Student: The target is an (S)-ureidoglycine aminohydrolase cupin domain-containing protein from Pseudomonadota, or possibly one domain of it: MTQIIVDHNPSEEKLKQLGVSSWSIWDCAPSKFPLNFDSATESAYVLEGEIHVTPQGGETVVIKAGDFVVFPKGLKSNWEVTKQLKKHYKHS

The starting binder is a nanobody, numbered sequentially along its chain: QVQLQESGGGLVQAGGSLRLSCAASGRPLSEFDIAWFRQTPGKEREFVAAILKPLGRILYADSVKGRLTISRGNAKNTVSLQMNVLKPDDTAVYYCAASENGISLENSYWGQGTQVTVSS

The two are predicted to dock like this:
């Protein structure tokens, strides 16, 4: 079972060590769509907005501005962007 | 820097089809994430479909699953939205949007829109 991992209070030191400020930026308007992570794990830091991500067969996870999140490779999910999203992200 | 022009809208009976086109000038559409949005009076613009740079990853809103197809158009610097099995609920102004970073309401270049009206 693939699990979404959320750090609701990531330290500045953690974010610096990971180099989050150099990661790509992605915006997303309010919307609902399926999103699967078939090829890679995604790490993200949410700058603005809020998403509700429901893993297939699992409970909805709410991720909002200031959260650091990992979407593991193999995750199949449904996304609901409830507030205009802006995030840093990196695939591994 | 980029100007967008939608075309292909019109009046169609339920169950029918329309093909919308978004033509760009000023910059290549390959530099952008391209999205279609639609809007009915009194409501916010609703995401419909996107084709994302660089590899052409495609996303469809759940509300249009299986009925719409976004693709690169045949004409230079265009994106198309093929709309099949149209329903009255698909009636809206359809907008093409180009963004350098995702599917953005705030940071997009917008076309003027094209009206799609689906009669029962």
């Amino acid at each position: 079972m693939t699990q979404i991992i959320v750090d609701h209070n990531p330290s500045e030191e953690k974010l610096k060590q990971l180099g989050v400020s150099s990661w790509s930026i992605w915006d997303c308007a309010p919307s609902k769509f399926p999103l699967n992570f078939d090829s890679a794990t995604e790490s993200a830091y949410v700058l603005e907005g809020e998403i509700h991500v429901t893993p297939q067969g699992g409970e909805t996870v709410v991720i909002k501005a200031g959260d650091f999140v990992v979407f593991p490779k193999g995750l199949k999910s449904n996304w609901e962007v409830t507030k205009q999203l802006k995030k840093h992200y990196k695939h591994s | 820097q980029v100007q967008l022009q939608e075309s292909g809208g019109g009046l169609v009976q339920a169950g029918g089809s329309l093909r919308l086109s978004c033509a760009a000038s000023g910059r290549p559409l390959s530099e952008f994430d391209i999205a279609w949005f639609r809007q009915t009076p009194g409501k916010e613009r609703e995401f419909v479909a996107a084709i994302l740079k660089p590899l052409g990853r495609i996303l469809y809103a759940d509300s249009v699953k299986g009925r719409l197809t976004i693709s690169r158009g045949n004409a230079k610097n265009t994106v198309s939205l093929q709309m099949n099995v149209l329903k009255p609920d698909d009636t809206a102004v359809y907008y093409c949007a180009a963004s350098e970073n995702g599917i953005s309401l705030e940071n997009s270049y917008w076309g003027q829109g094209t009206q799609v009206t689906v009669s029962s």

Tutor: Every structure and shift in binding here comes from a computational model, not from measurement.

Student: Would changing the binder's proline 54 to alanine and glutamate 106 to threonine make it bind less well?

Tutor: No, it is predicted to bind far better. Position 54, in the CDR2 loop, makes no consistent target contact with either side chain. In CDR3, Glu106 has none either, while Thr106 just grazes the target's Gln84. That hardly explains so large a gain, and neither change can be credited alone. Both are carried forward as the working design.

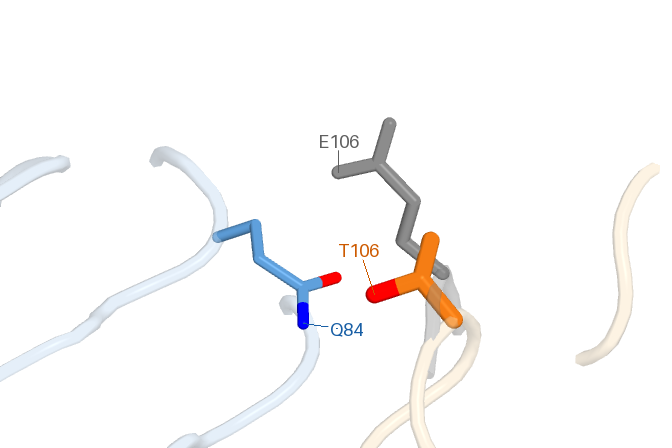
Glutamate 106 to threonine near the target's Gln84, with the old side chain gray, the new one orange and target residues blue. Here and below, any dashes link polar atoms that lie close in one sampled model; the discussion ignores those that don't recur across predictions.

Student: Does leucine 55 to valine give the target a stronger partner than the working design?

Tutor: No, the prediction is a weaker one. Leu55, in CDR2, rests against the target's His91, whereas valine keeps no regular contact. The shorter side chain probably cannot reach, so leucine stays.

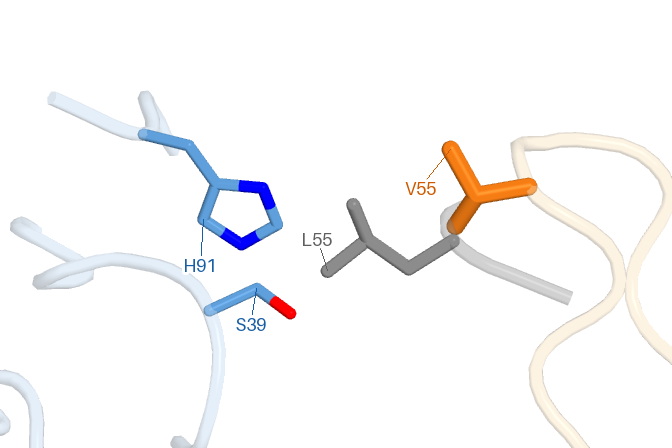
Leucine 55 to valine, with the target's Ser39 and His91.

Student: Does aspartate 33 to asparagine strengthen binding?

Tutor: No, predicted binding gets far weaker. Asp33, in CDR1, lightly touches the target's Trp26, and with asparagine the binder cannot be placed reliably on the target. The two side chains are similar in size, so the charge or hydrogen-bonding pattern of aspartate may be what matters.

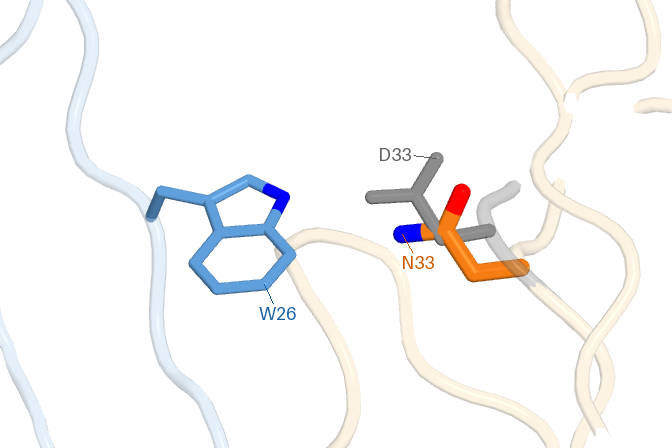
Aspartate 33 to asparagine, with the target's Trp26.

Student: Is leucine 52 to phenylalanine worth synthesizing if my goal is tighter binding?

Tutor: No, it is expected to bind far worse. Leu52, in CDR2, lies against the target's Trp26, and the phenylalanine design has no dependable bound arrangement. Aromatic rings can stack, but this space may suit only the smaller, branched leucine.

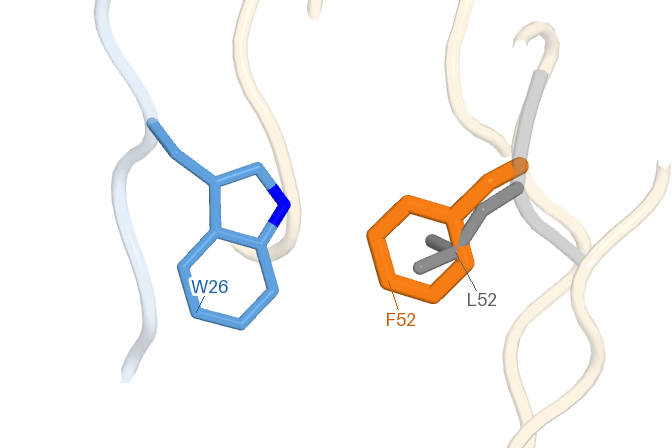
Leucine 52 to phenylalanine, with the target's Trp26.

Student: Describe how the design with serine 104 to aspartate binds compared with the working design.

Tutor: It binds far more weakly in the model. Ser104, in CDR3, brushes the target's Asp27 and Gln84, while aspartate leaves the binder's placement uncertain. A negative charge so close to Asp27 would plausibly be repelled, and the extra bulk may also hurt.

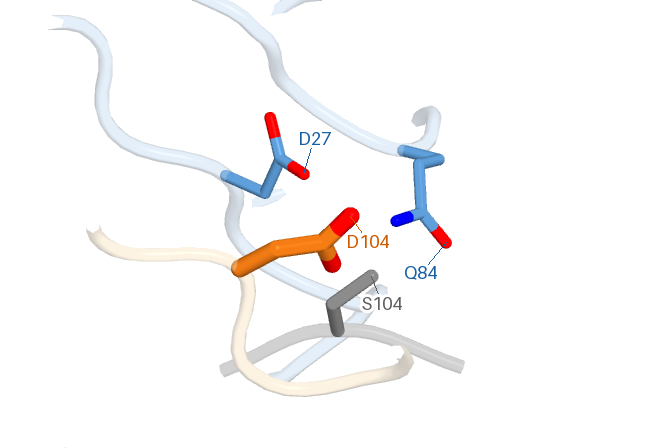
Serine 104 to aspartate, laid onto the earlier design's pose, with the target's Asp27 and Gln84.

Student: What's the likely effect of arginine 57 to proline together with asparagine 107 to isoleucine?

Tutor: A large predicted loss in binding. Arg57, in CDR2, lies along the target's Leu35 and hydrogen-bonds to the backbone of its Asn36. Asn107, in CDR3, hydrogen-bonds to the target's Asp27. The new complex is too uncertain to read, but neither replacement side chain can form hydrogen bonds, and proline also restricts the backbone. Either change could be responsible.

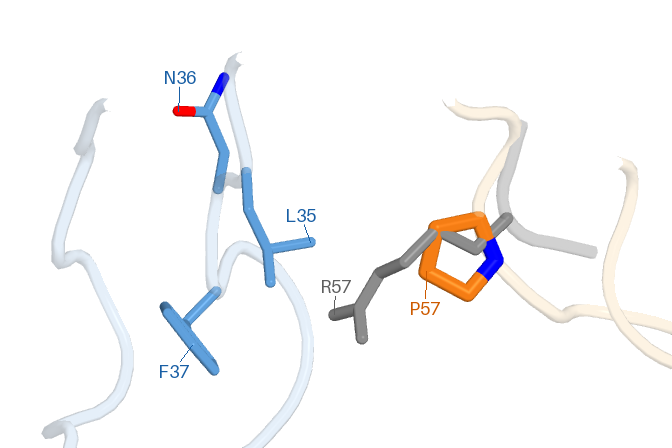
Arginine 57 to proline, laid onto the earlier design's pose, with the target's Leu35, Asn36 and Phe37.

Student: Would asparagine 101 to proline bind less well than the working design?

Tutor: Yes, far less well, by prediction. Asn101, in CDR3, forms a backbone-to-backbone hydrogen bond with the target's Asp27, and with proline no convincing fit emerges. Proline lacks a backbone amide hydrogen and limits how the chain bends, either of which could spoil that pairing.

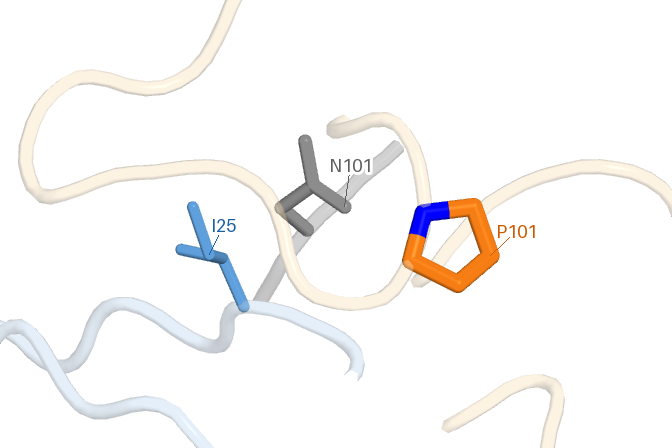
Asparagine 101 to proline, overlaid on the earlier design's pose, with the target's Ile25.

Student: Does isoleucine 103 to arginine, with serine 104 to asparagine, give the target a stronger partner?

Tutor: No, a far weaker one is predicted. The binder's Ile103 nestles against the target's Trp26 and Cys28, and its backbone hydrogen-bonds to the target's backbone at Asp27 and Ala29. Ser104 only skims the target's Asp27 and Gln84. The altered binder has no trustworthy placement. A long, charged arginine seems ill suited to that nonpolar patch, although asparagine may contribute to the loss.

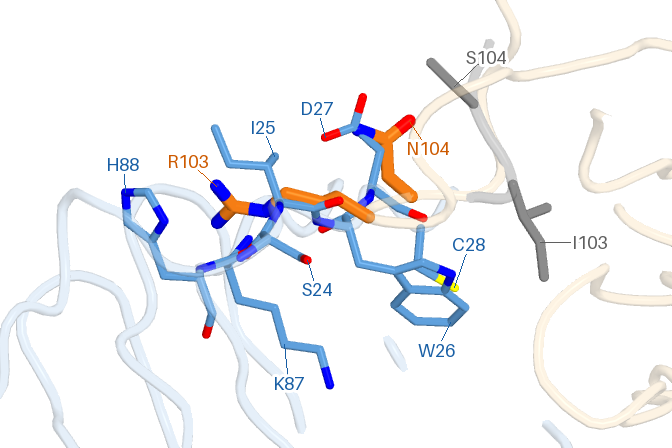
Isoleucine 103 to arginine and serine 104 to asparagine, overlaid on the earlier design's pose, with target residues including Trp26, Asp27 and Cys28.

Student: Does glycine 102 to tryptophan, with leucine 105 to glutamine, strengthen binding?

Tutor: No, computed binding gets far weaker. In CDR3, Gly102 grazes the target's Trp26 and Asp27, and Leu105 leans on its Ala29. After the changes, the model cannot say where the binder sits. Tryptophan may crowd the target strand and glutamine may weaken a nonpolar contact, but this design cannot separate the two.

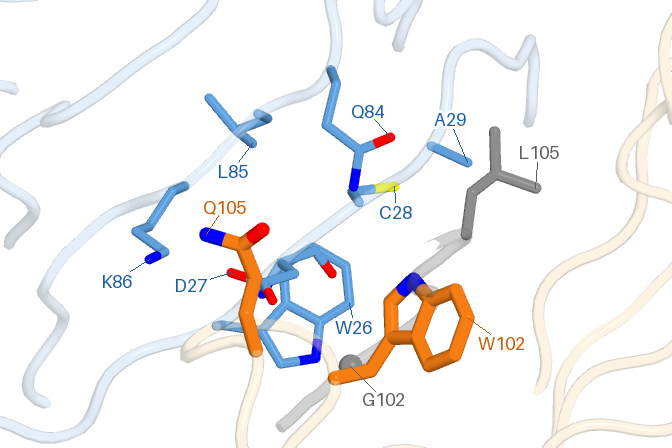
Glycine 102 to tryptophan and leucine 105 to glutamine, laid onto the earlier design's pose, with target residues including Trp26, Asp27 and Ala29.

Student: Is leucine 52 to tyrosine worth making for tighter binding?

Tutor: No, it is predicted to bind far worse. Leucine's contact with the target's Trp26 gives way to an uncertain complex, as it does with phenylalanine. Since the ring fares badly with or without a hydroxyl, its size or shape is the likely problem.

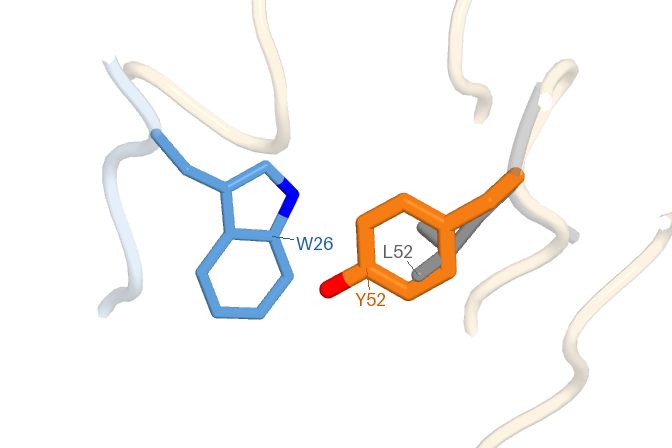
Leucine 52 to tyrosine, laid onto the earlier design's pose, with the target's Trp26.

Student: How does serine 104 to alanine bind compared with the working design?

Tutor: More tightly, according to the prediction. Alanine keeps the light contacts with the target's Asp27 and Gln84 and also brushes its Ala29. Elsewhere, the binder's Asp33 gains a hydrogen bond to the target's Trp26, while the binder's Asn107 loses its bond to Asp27. A small nonpolar side chain may let the loop settle better against the strand. Ala104 joins the working design.

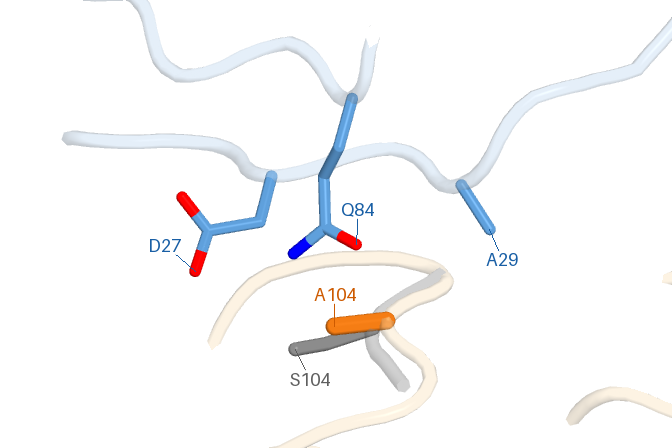
Serine 104 to alanine, with the target's Asp27, Ala29 and Gln84.

Student: What's the likely effect of leucine 55 to phenylalanine?

Tutor: A gain in predicted binding. Phenylalanine keeps leucine's contact with the target's His91 and extends to its Ser39 and Ala40. The broad ring probably covers surface that leucine leaves open, which fits the loss with the shorter valine. Phe55 is carried forward.

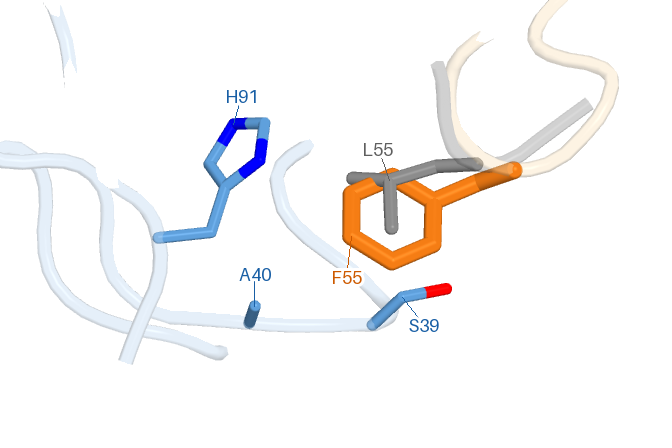
Leucine 55 to phenylalanine, with the target's Ser39, Ala40 and His91.

Student: Would glycine 102 to alanine bind less well than this working design?

Tutor: Yes, far less well in the model. Glycine makes only glancing contact with the target's Trp26 and Asp27, yet adding a methyl group leaves the binder without a reliable placement. There may be no room for a side chain, or the loop may need a backbone shape that glycine adopts most easily.

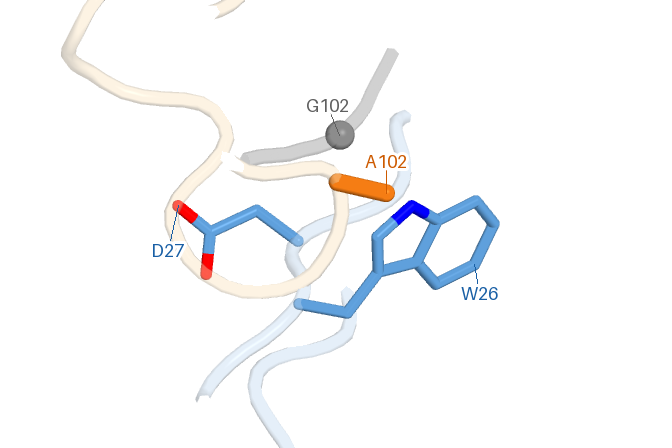
Glycine 102 to alanine, overlaid on the earlier design's pose, with the target's Trp26 and Asp27.

Student: Does glycine 102 to arginine give the target a stronger partner?

Tutor: No, a far weaker one is expected. Arginine could in principle pair with the target's Asp27, which glycine only skims, but no credible complex appears. Together with the alanine result, this suggests that space or backbone shape matters more here than charge.

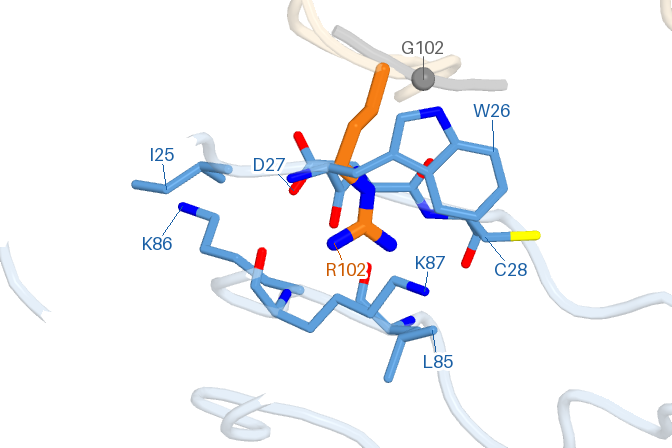
Glycine 102 to arginine, overlaid on the earlier design's pose, with target residues including Trp26, Asp27 and Lys86.

Student: Does isoleucine 103 to tyrosine strengthen binding?

Tutor: No, modelled binding gets far weaker. Isoleucine fits against the target's Trp26 and Cys28 while its backbone pairs with Asp27 and Ala29, whereas tyrosine leaves the bound arrangement in doubt. The large ring may be unable to fit without prying the backbones apart.

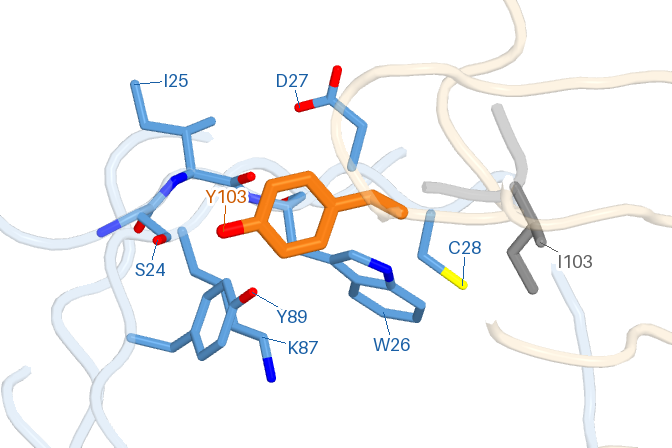
Isoleucine 103 to tyrosine, laid onto the earlier design's pose, with target residues including Trp26, Cys28 and Tyr89.

Student: Is phenylalanine 55 to isoleucine worth synthesizing for tighter binding?

Tutor: No, it is predicted to bind far worse. Isoleucine still meets the target's His91 but loses Ser39 and Ala40. The binder's Asp33 also loses its hydrogen bond to the target's Trp26, and Ala104 its close contact with Asp27. The binder's Arg57 gains a salt bridge to the target's Glu42, and Leu105 a contact with Ala29, but these apparently do not compensate. The ring's reach seems to matter, so Phe55 stays.

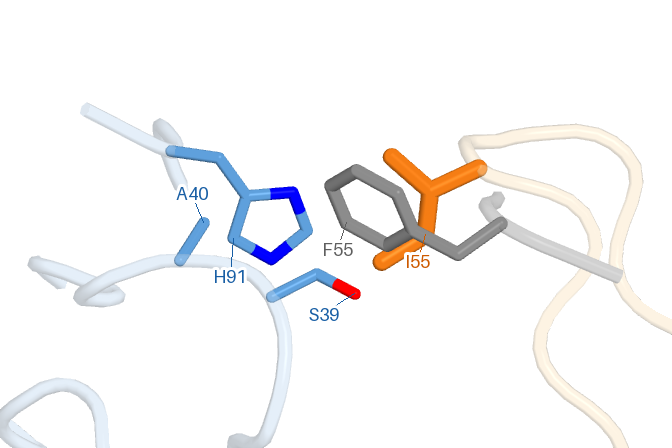
Phenylalanine 55 to isoleucine, with the target's Ser39, Ala40 and His91.

Student: Which design is best overall?

Tutor: The one combining proline 54 to alanine, leucine 55 to phenylalanine, serine 104 to alanine and glutamate 106 to threonine. It is predicted to bind far better than the start, and its interface is modelled with confidence: QVQLQESGGGLVQAGGSLRLSCAASGRPLSEFDIAWFRQTPGKEREFVAAILKAFGRILYADSVKGRLTISRGNAKNTVSLQMNVLKPDDTAVYYCAASENGIALTNSYWGQGTQVTVSS

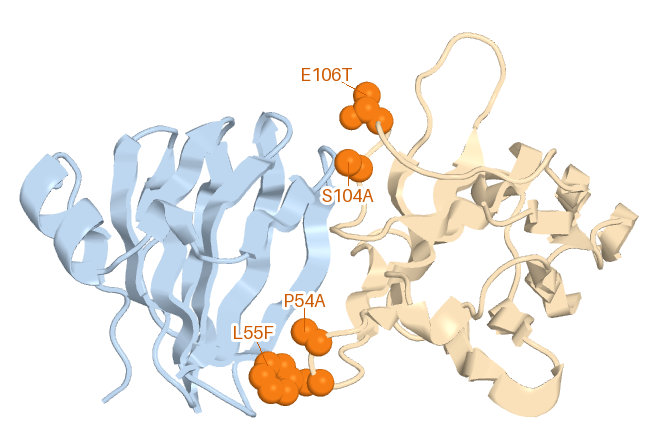
The whole final complex, with the target pale blue, the binder pale orange and the side chains that differ from the start as orange spheres.

Student: What does this target want from a binder?

Tutor: The predictions favor a CDR3 that pairs its backbone, at Asn101 and Ile103, with the target's backbone around Asp27 and Ala29. That stretch does best with glycine at 102, a branched nonpolar isoleucine at 103 and a small, uncharged alanine at 104. The target's Trp26 is met by the binder's Leu52 and Ile103 and by a hydrogen bond with Asp33. At binder position 55, an aromatic ring spanning the target's Ser39, Ala40 and His91 is preferred. Ala54 and Thr106 are favored as a pair, for reasons the contacts leave unclear.

The binder's Phe37, Phe47, Arg57, Leu59 and Asp62 complete the modelled interface along the target's Ala29 to Leu35, though none is tested alone. The predictions argue against aromatic rings at 52 or 103, a side chain at 102, proline at 101, asparagine at 33, aspartate at 104 and smaller aliphatic side chains at 55.